Engineer: The target is a bacterial cupin domain-containing protein: MSAGGQAQFHSQSGLPRGWTRSDLSRWYRTPQPELGRRLIIARNPATHGARQTSQEASVTDTTNPPAQGQILRPSELPTISRAKGVVTQPLVHSDRGSTSLTIGISTFQPGAVIPLHTHNVEEAITILEGEAIAIMNGQETTVRPYDTTFVPPGVPHHFRNDSSSEMRFLWTYGGAHVTRTYVETGQTVEHLSREDRRIAGAPDA

The starting nanobody, numbered sequentially like the target, is: QVQLVESGGGLVQAGGSLRLSCAASGSLSGVRSYGWYRQAPGKQRELVAAIFVRDYILYADSVKGRFTLSRDNAKNTVYLQMNSLKPEDTAVYYCNVNPKDGYWGQGTQVTVSS

The two are predicted to dock like this:
């Protein structure tokens, strides 16, 4: 534990630098109707209705153990060609029992770009290394390590690496079922499906 | 689910105008955009114009300044005003909404003769 970090928490206000009690009240004590309220109970209808009875129940069976913590190490996981000059490593996804998150890490070579698209769910992307151009609603912005983009559903966006070095980012989707609609053709595909990778120019798709 | 009805296509001489309409009905919650796409024989479907959240509009470069996209939210209808039409604009024009699964109309033929 860093002594500097504790000193900030031991300030006379008891709050981190730049925070006030009204800021905390706005973030923590002003609840809003949640999207999960509409959907958090819907887990059962889809799992009842199919020959998938054992598959849907498998979130809790021995082949799909109960939701325990896992450590996911990219160095031990396969790399997928995502697009021309882009590889990705899925970390959290539905095959591991996730119901609310899809997460992974992508690496862009210099000059690599993902075509303009939208998603059915929220997206957050945090730059880990290098820099990128993030394009959202036609606005280009340079993003650097720990800058984070937030992209609501249906917002047209994409990324490119205009630099001379590799760029890596952590991508997070707010759902286990993620689609991509490519704006140029209007085609909707499942995230990381063969067709998704083919449209983006992945060499093995 | 979502139904899309396109209208307004036809045969027109180069330099002429047409106005396409796309009326959407059904379960429209979650719709974030409306778009017009076109496909000529032997070619891939391509964007013509789309309107996204907050009325952000994209046009294909080939149609900028000639085509105008608008929407009437009360009628759930988008319009494509096509002016200064060229033979290269000849295609089937499709309306699309950008929902989870993508919904497409049946298409309307636009033919521009020289």
């Amino acid at each position: 534990m860093s002594a500097g970090g504790q000193a900030q928490f031991h300030s006379q206000s008891g709050l981190p630098r730049g925070w006030t009690r009204s800021d905390l009240s706005r973030w923590y004590r002003t609840p809003q109707p949640e999207l999960g309220r509409r959907l958090i109970i819907a887990r059962n209808p889809a799992t009842h209705g199919a020959r998938q009875t054992s598959q849907e129940a498998s979130v809790t069976d021995t082949t799909n153990p109960p939701a325990q913590g896992q450590i996911l190490r990219p160095s031990e996981l396969p790399t997928i060609s995502r697009a021309k000059g882009v590889v990705t490593q899925p970390l959290v996804h539905s095959d591991r029992g996730s119901t609310s998150l899809t997460i992974g890490i992508s690496t862009f070579q210099p000059g690599a770009v993902i075509p303009l698209h939208t998603h059915n769910v929220e997206e957050a992307i945090t730059i880990l290394e290098g820099e990128a151009i993030a394009i959202m609603n036609g606005q280009e912005t340079t993003v650097r390590p720990y800058d984070t983009t937030f992209v609501p559903p249906g917002v047209p966006h994409h990324f490119r690496n205009d630099s001379s070095s590799e760029m890596r980012f952590l991508w997070t989707y707010g759902g286990a079922h993620v689609t991509r609609t490519y704006v140029e053709t209007g085609q909707t595909v499942e995230h990381l499906s063969r067709e998704d990778r083919r449209i983006a120019g992945a060499p093995d798709a | 689910q979502v139904q899309l009805v396109e209208s307004g296509g036809g045969l027109v001489q180069a330099g002429g105008s047409l106005r396409l309409s796309c009326a959407a009905s059904g379960s429209l919650s979650g719709v974030r955009s409306y778009g017009w796409y076109r496909q000529a024989p032997g070619k891939q479907r391509e964007l013509v114009a789309a309107i996204f959240v907050r009325d952000y509009i994209l046009y294909a470069d080939s149609v900028k300044g000639r085509f105008t996209l608008s929407r009437d939210n009360a009628k759930n209808t988008v319009y494509l005003q096509m002016n200064s039409l060229k033979p290269e604009d000849t295609a089937v024009y499709y309306c699309n909404v950008n929902p989870k699964d993508g919904y497409w109309g049946q298409g309307t033929q636009v033919t521009v003769s020289s």

All structures and binding effects here are computed and would need confirming by experiment.

Binder Y56 lies against target N137 and P156 and hydrogen-bonds to G138's backbone, while binder L58 grazes target L116 and V183. How do Y56M and L58I alter predicted recognition?

Analyst: It is about unchanged, so the starting design remains the running best. The pose shifts: both new residues touch target P156, and M56 keeps N137 but loses the hydrogen bond. Binder R32 and V53 gain contact with target N120 and V155 respectively, perhaps compensating.

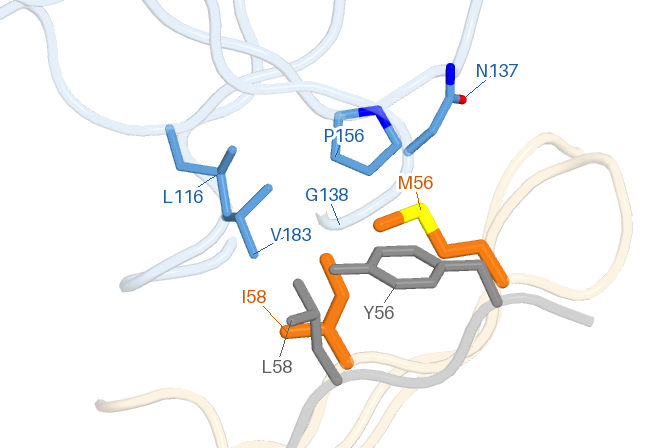
Y56M and L58I near target N137, G138 and P156, with old side chains gray, new ones orange and target residues blue. Dashes in these pictures mark polar contacts in a single prediction; only those that persist from model to model count as bonds in the text.

Engineer: Binder V53 brushes target V155, and binder G102 brushes target T188. Would a candidate with V53A and G102R be expected to bind better or worse?

Analyst: About the same, so neither edit stays. R102 hydrogen-bonds to target T188 and binder R32 to target P153's backbone. But A53 only grazes target N137, and binder N98 loses its packing against target T181, so the changes may cancel.

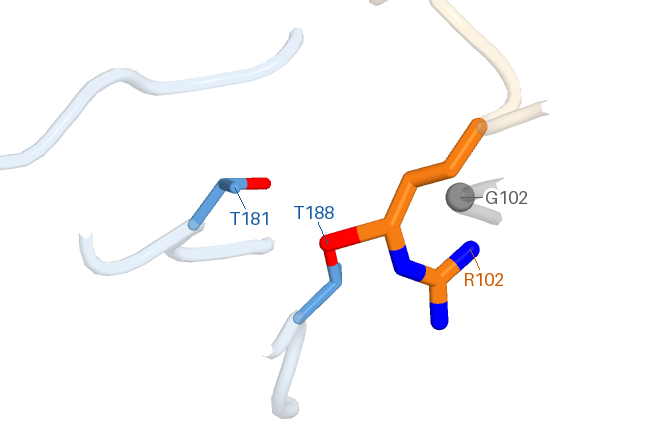
G102R with target T181 and T188.

Engineer: Binder R54, in CDR2, has no steady contact. What does R54F do to predicted affinity?

Analyst: It raises it, making this the running best. F54 settles against target P152 and V155, and binder V53 now rests on target G154 and V155. An aromatic ring probably suits this nonpolar loop better than a charged side chain.

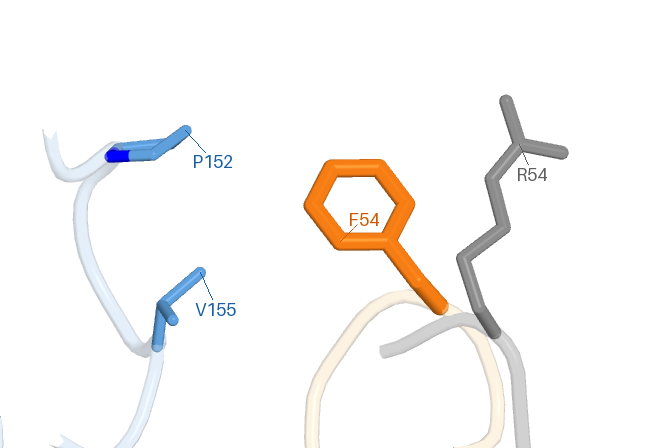
R54F with target P152 and V155.

Engineer: Binder F52 sits against target T118, P156 and V183, while binder L58 skims target L116 and V183. How do F52K and L58V alter recognition?

Analyst: Predicted recognition worsens sharply, and both are dropped. No reliable pose emerges. Burying a charge in a largely nonpolar patch is a plausible cause, though the edits aren't separated.

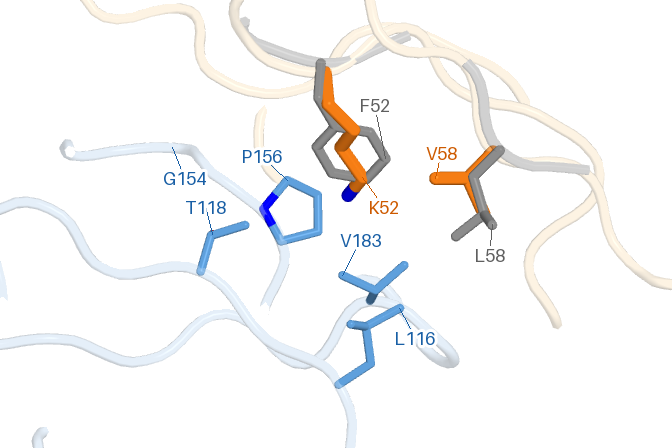
F52K and L58V laid onto the earlier pose, near target L116, T118, P156 and V183.

Engineer: Binder G30, in CDR1, makes no lasting contact. Would G30R be expected to bind better or worse than the running best?

Analyst: Far worse, so glycine stays. The binder can't be placed with confidence, and the contacts don't explain why.

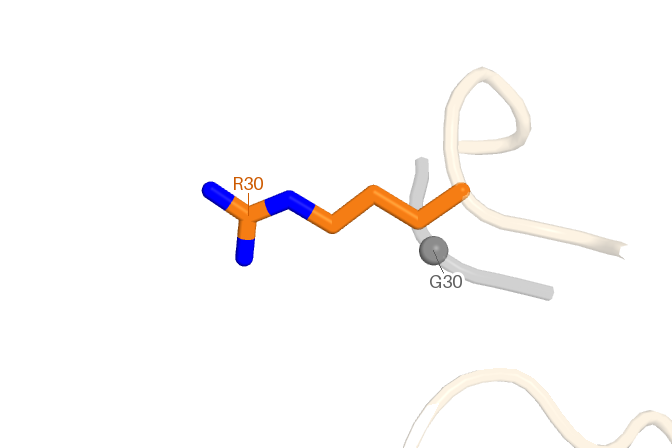
G30R, with no target residue close enough to draw.

Engineer: Binder D101, in CDR3, rests against target T188. What does D101Q do to computed affinity?

Analyst: It lowers it greatly, so D101 stays. There is no dependable pose to inspect, but aspartate's charge or shorter reach may help shape the loop.

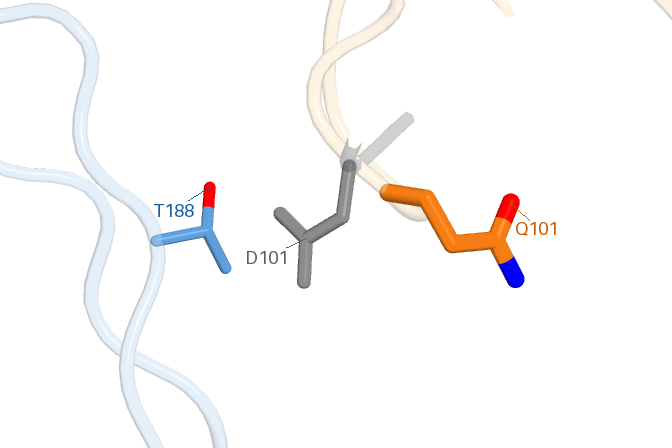
D101Q laid onto the earlier pose, with target T188.

Engineer: Binder F52 covers target T118, P156 and V183, and binder Y56 meets target N137, G138 and P156. How do F52E and Y56R alter recognition?

Analyst: Modelled recognition is far worse, and neither is kept. No convincing pose forms. Trading both rings for charges probably spoils the packing around target P156, though either edit could be responsible.

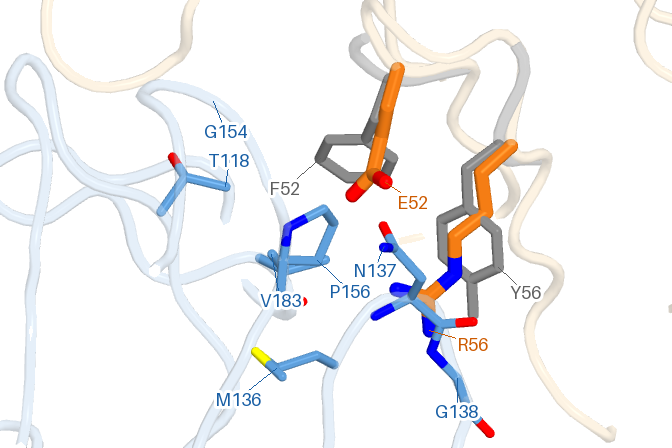
F52E and Y56R laid onto the earlier pose, near target T118, N137, P156 and V183.

Engineer: Binder R32 hydrogen-bonds to target N120's backbone and touches N120, P153 and G154. Binder L58 still grazes target L116 and V183. Would R32L with L58I be predicted to bind better or worse?

Analyst: Better, and both join the running best. L32 gives up target N120 but keeps P153 and G154, I58 reaches target P156, and binder N98 gains a hydrogen bond to target T188. Nonpolar side chains plausibly suit those prolines, but neither edit earns sole credit.

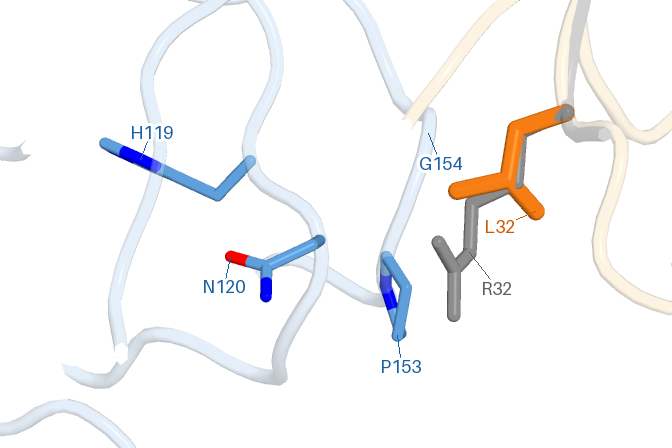
R32L near target N120, P153 and G154, with the old binder laid onto the new pose.

Engineer: Binder G30 and G102 now both lack steady contacts. What do G30R and G102S do to predicted affinity?

Analyst: They raise it, and both carry forward. R30 brushes target P153, S102 brushes target G186 and T188, and binder R45 hydrogen-bonds to target T185's backbone. G30R alone fares badly in the earlier design, so its effect seems to depend on the accompanying edits.

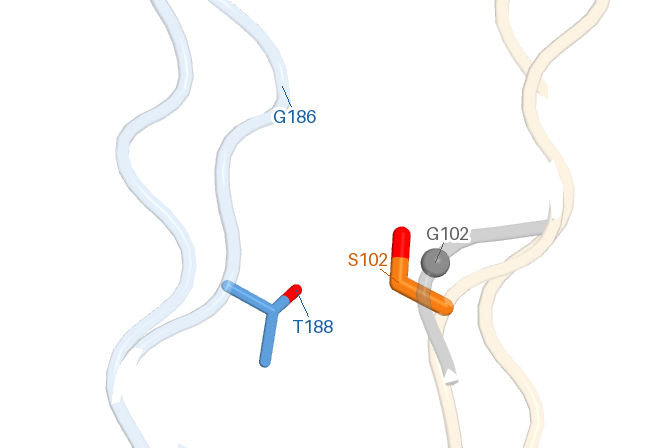
G102S with target G186 and T188.

Engineer: Binder L32 lies on target P153 and G154. Binder Y56 hydrogen-bonds to the target backbone at N137 and G138 and touches P156. How do L32I and Y56F alter recognition?

Analyst: Predicted recognition worsens greatly, so both are discarded. I32 loses target P153, and F56 still packs but lacks the hydroxyl for those bonds. Binder R45 and F54 also lose target T185 and P152 respectively. Either edit, however conservative, could be the cause.

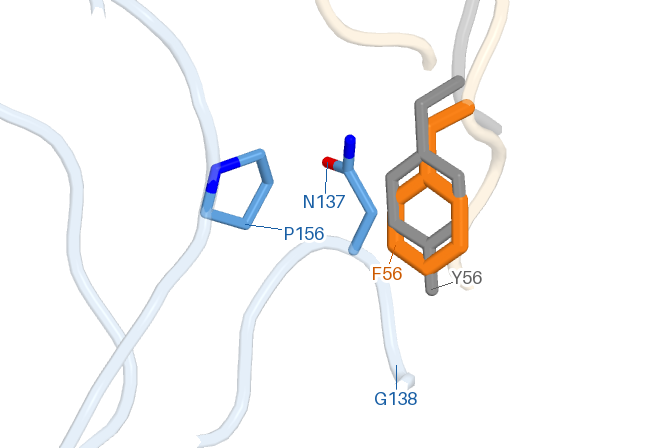
Y56F with target N137, G138 and P156.

Engineer: Binder K100, in CDR3, has no stable contact. Would K100G be expected to bind better or worse?

Analyst: Better, and it becomes the running best. G100's backbone hydrogen-bonds to target T179. Binder N98 gains a bond to target T181, and binder S102 to target G186 and T188. Glycine's flexibility may let the loop settle against these strands.

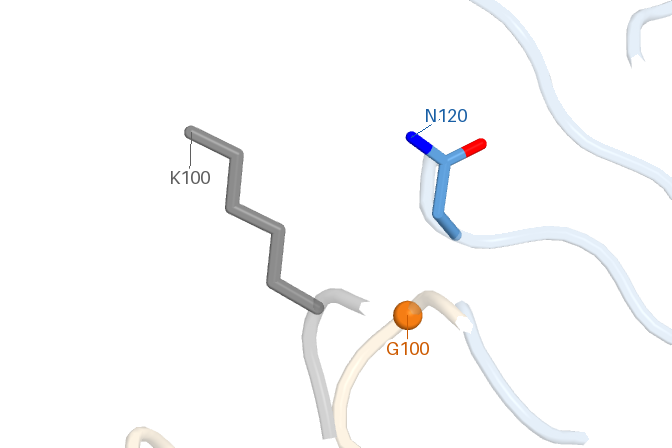
K100G with target N120.

Engineer: Binder F54 leans on target P152 and V155. What does F54H do to modelled affinity?

Analyst: Nothing meaningful, so F54 stays. The pose shifts, and H54 has no steady contact. That suggests phenylalanine's packing is dispensable here, and the earlier gain may owe something to removing arginine.

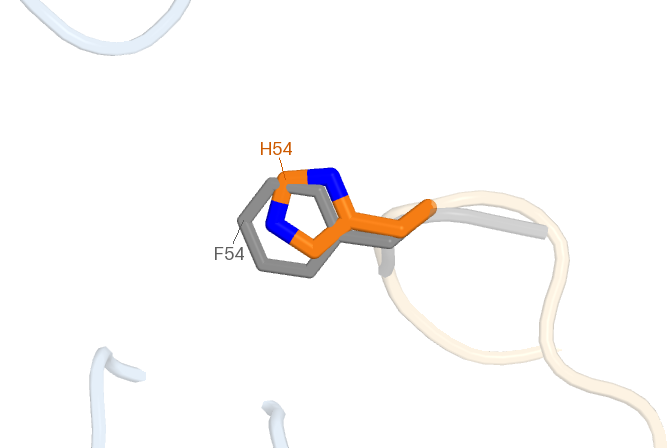
F54H, with the old binder laid onto the new pose and no target residue near enough to draw.

Engineer: Binder Y34, in CDR1, and P99, in CDR3, make no consistent contact. How do Y34M and P99I alter recognition?

Analyst: Predicted recognition is essentially unchanged, and neither is adopted. Neither new residue engages the target, which may explain the tolerance, although binder S102 loses its backbone bond to target T188.

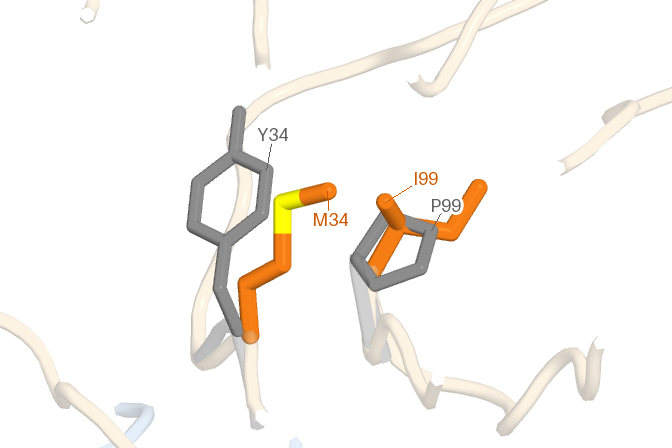
Y34M and P99I, with no target residue close enough to draw.

Engineer: Binder V53 rests on target G154 and V155. Would V53H be predicted to bind better or worse?

Analyst: Worse, so valine stays. H53 keeps both contacts and even adds a backbone-to-backbone hydrogen bond with target G154, so the contacts don't account for the decline.

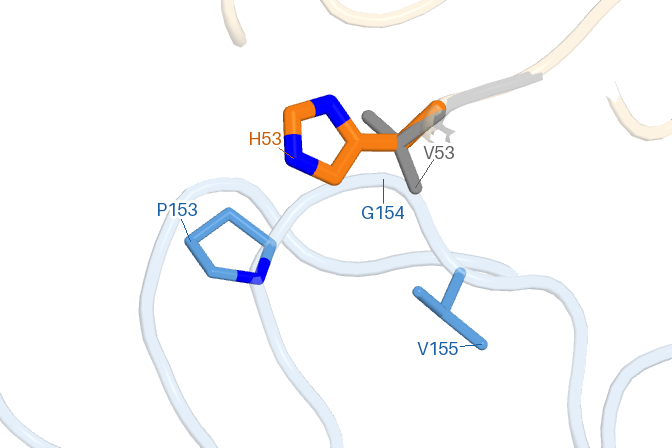
V53H near target P153, G154 and V155, with the old binder laid onto the new pose.

Engineer: Binder F52 still spans target T118, P156 and V183. What does F52L do to computed affinity?

Analyst: It lowers it steeply, so F52 remains. No trustworthy pose appears. This single edit suggests that being nonpolar isn't enough, and the patch needs the ring's size or flat face.

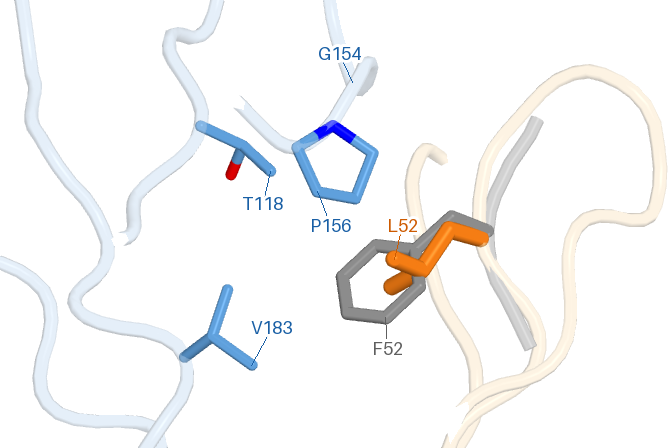
F52L laid onto the earlier pose, near target T118, P156 and V183.

Engineer: Binder R30 has no steady contact now, and binder N98 hydrogen-bonds to target T181. How do R30I and N98M alter recognition?

Analyst: Modelled recognition is much worse, and both are rejected. I30 makes no lasting contact, and M98 touches target T181 without the bond. Binder G100 and S102 lose their backbone bonds to target T179 and T188, and binder F54 loses target P152. A disrupted CDR3 network is plausible, though R30I may contribute.

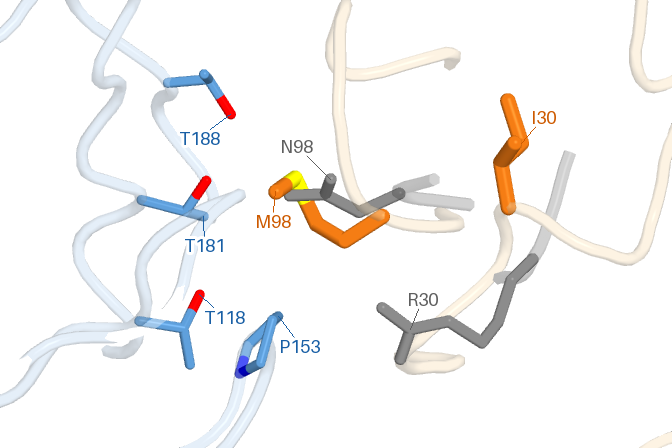
R30I and N98M with target T118, P153, T181 and T188.

Engineer: Binder L32 contacts target P153 and G154, and binder Y56 bonds to target N137 and G138 while touching P156. Would L32S with Y56I be expected to bind better or worse?

Analyst: Far worse, so the running best stands. S32 merely grazes target G154, and I56 keeps only target P156. The same CDR3 backbone bonds disappear, and binder E46 approaches the like-charged target E184. The smaller side chains may let the whole interface slip.

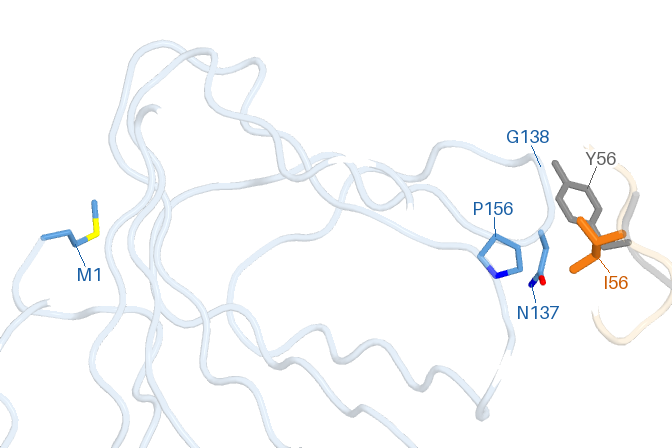
Y56I with target N137, G138 and P156.

Engineer: Binder L32 sits on target P153 and G154, and binder S102 hydrogen-bonds to target G186 and T188. What do L32Q and S102N do to predicted affinity?

Analyst: They lower it, and neither stays. Q32 loses target P153. N102 keeps the side-chain bonds but not the backbone bond to target T188, and binder N98 and G100 lose their bonds to target T181 and T179. Poorer proline packing, a crowded CDR3 or both could explain it.

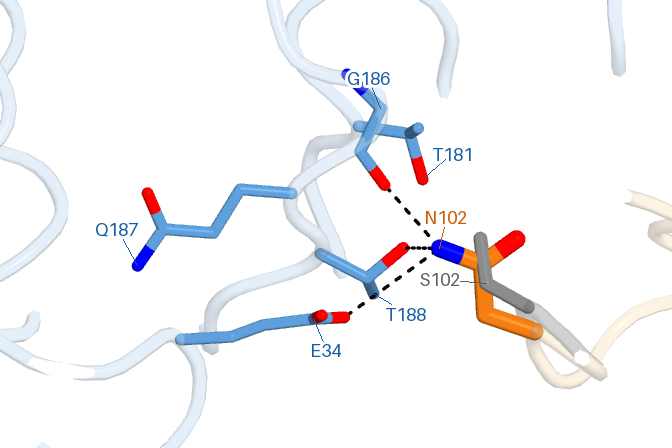
S102N near target T181, G186 and T188, with the old binder laid onto the new pose.

Engineer: Which design is best overall?

Analyst: The candidate carrying G30R, R32L, R54F, L58I, K100G and G102S, which has a confidently modelled interface and is predicted to bind far better than the start: QVQLVESGGGLVQAGGSLRLSCAASGSLSRVLSYGWYRQAPGKQRELVAAIFVFDYIIYADSVKGRFTLSRDNAKNTVYLQMNSLKPEDTAVYYCNVNPGDSYWGQGTQVTVSS

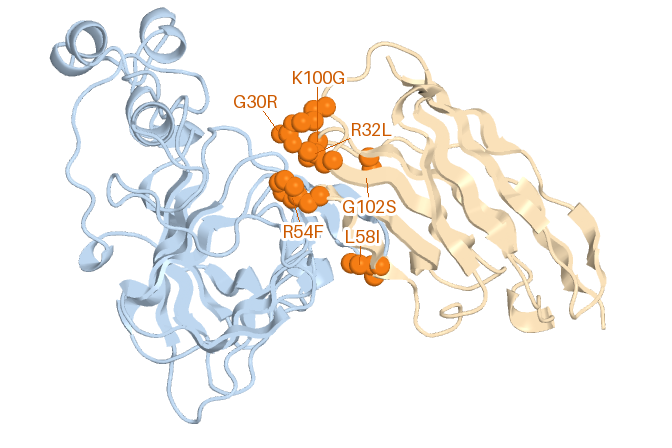
The final complex, with the target pale blue, the binder pale orange and side chains that differ from the start as orange spheres.

Engineer: What does this target want from a binder?

Analyst: The predictions favor nonpolar cover for the target loop from P152 to P156. On the binder, that means phenylalanine at 52, valine over histidine at 53, and phenylalanine or histidine at 54. Paired edits also support leucine at 32, isoleucine at 58 and tyrosine at 56, whose hydroxyl can reach the target backbone.

Against target T179, T181, G186 and T188, they favor compact hydrogen-bonding residues: binder N98, G100 and S102, with D101 retained. Binder framework residues Y37, L47 and W104 hold target V183 to G186, though no edit tests them.

The predictions argue against leucine at binder position 52 and glutamine at 101. With less certainty, because those edits come in pairs, they also disfavor a charge at 52, replacing L32, and bulkier residues at 98 or 102 that disturb CDR3's hydrogen bonds.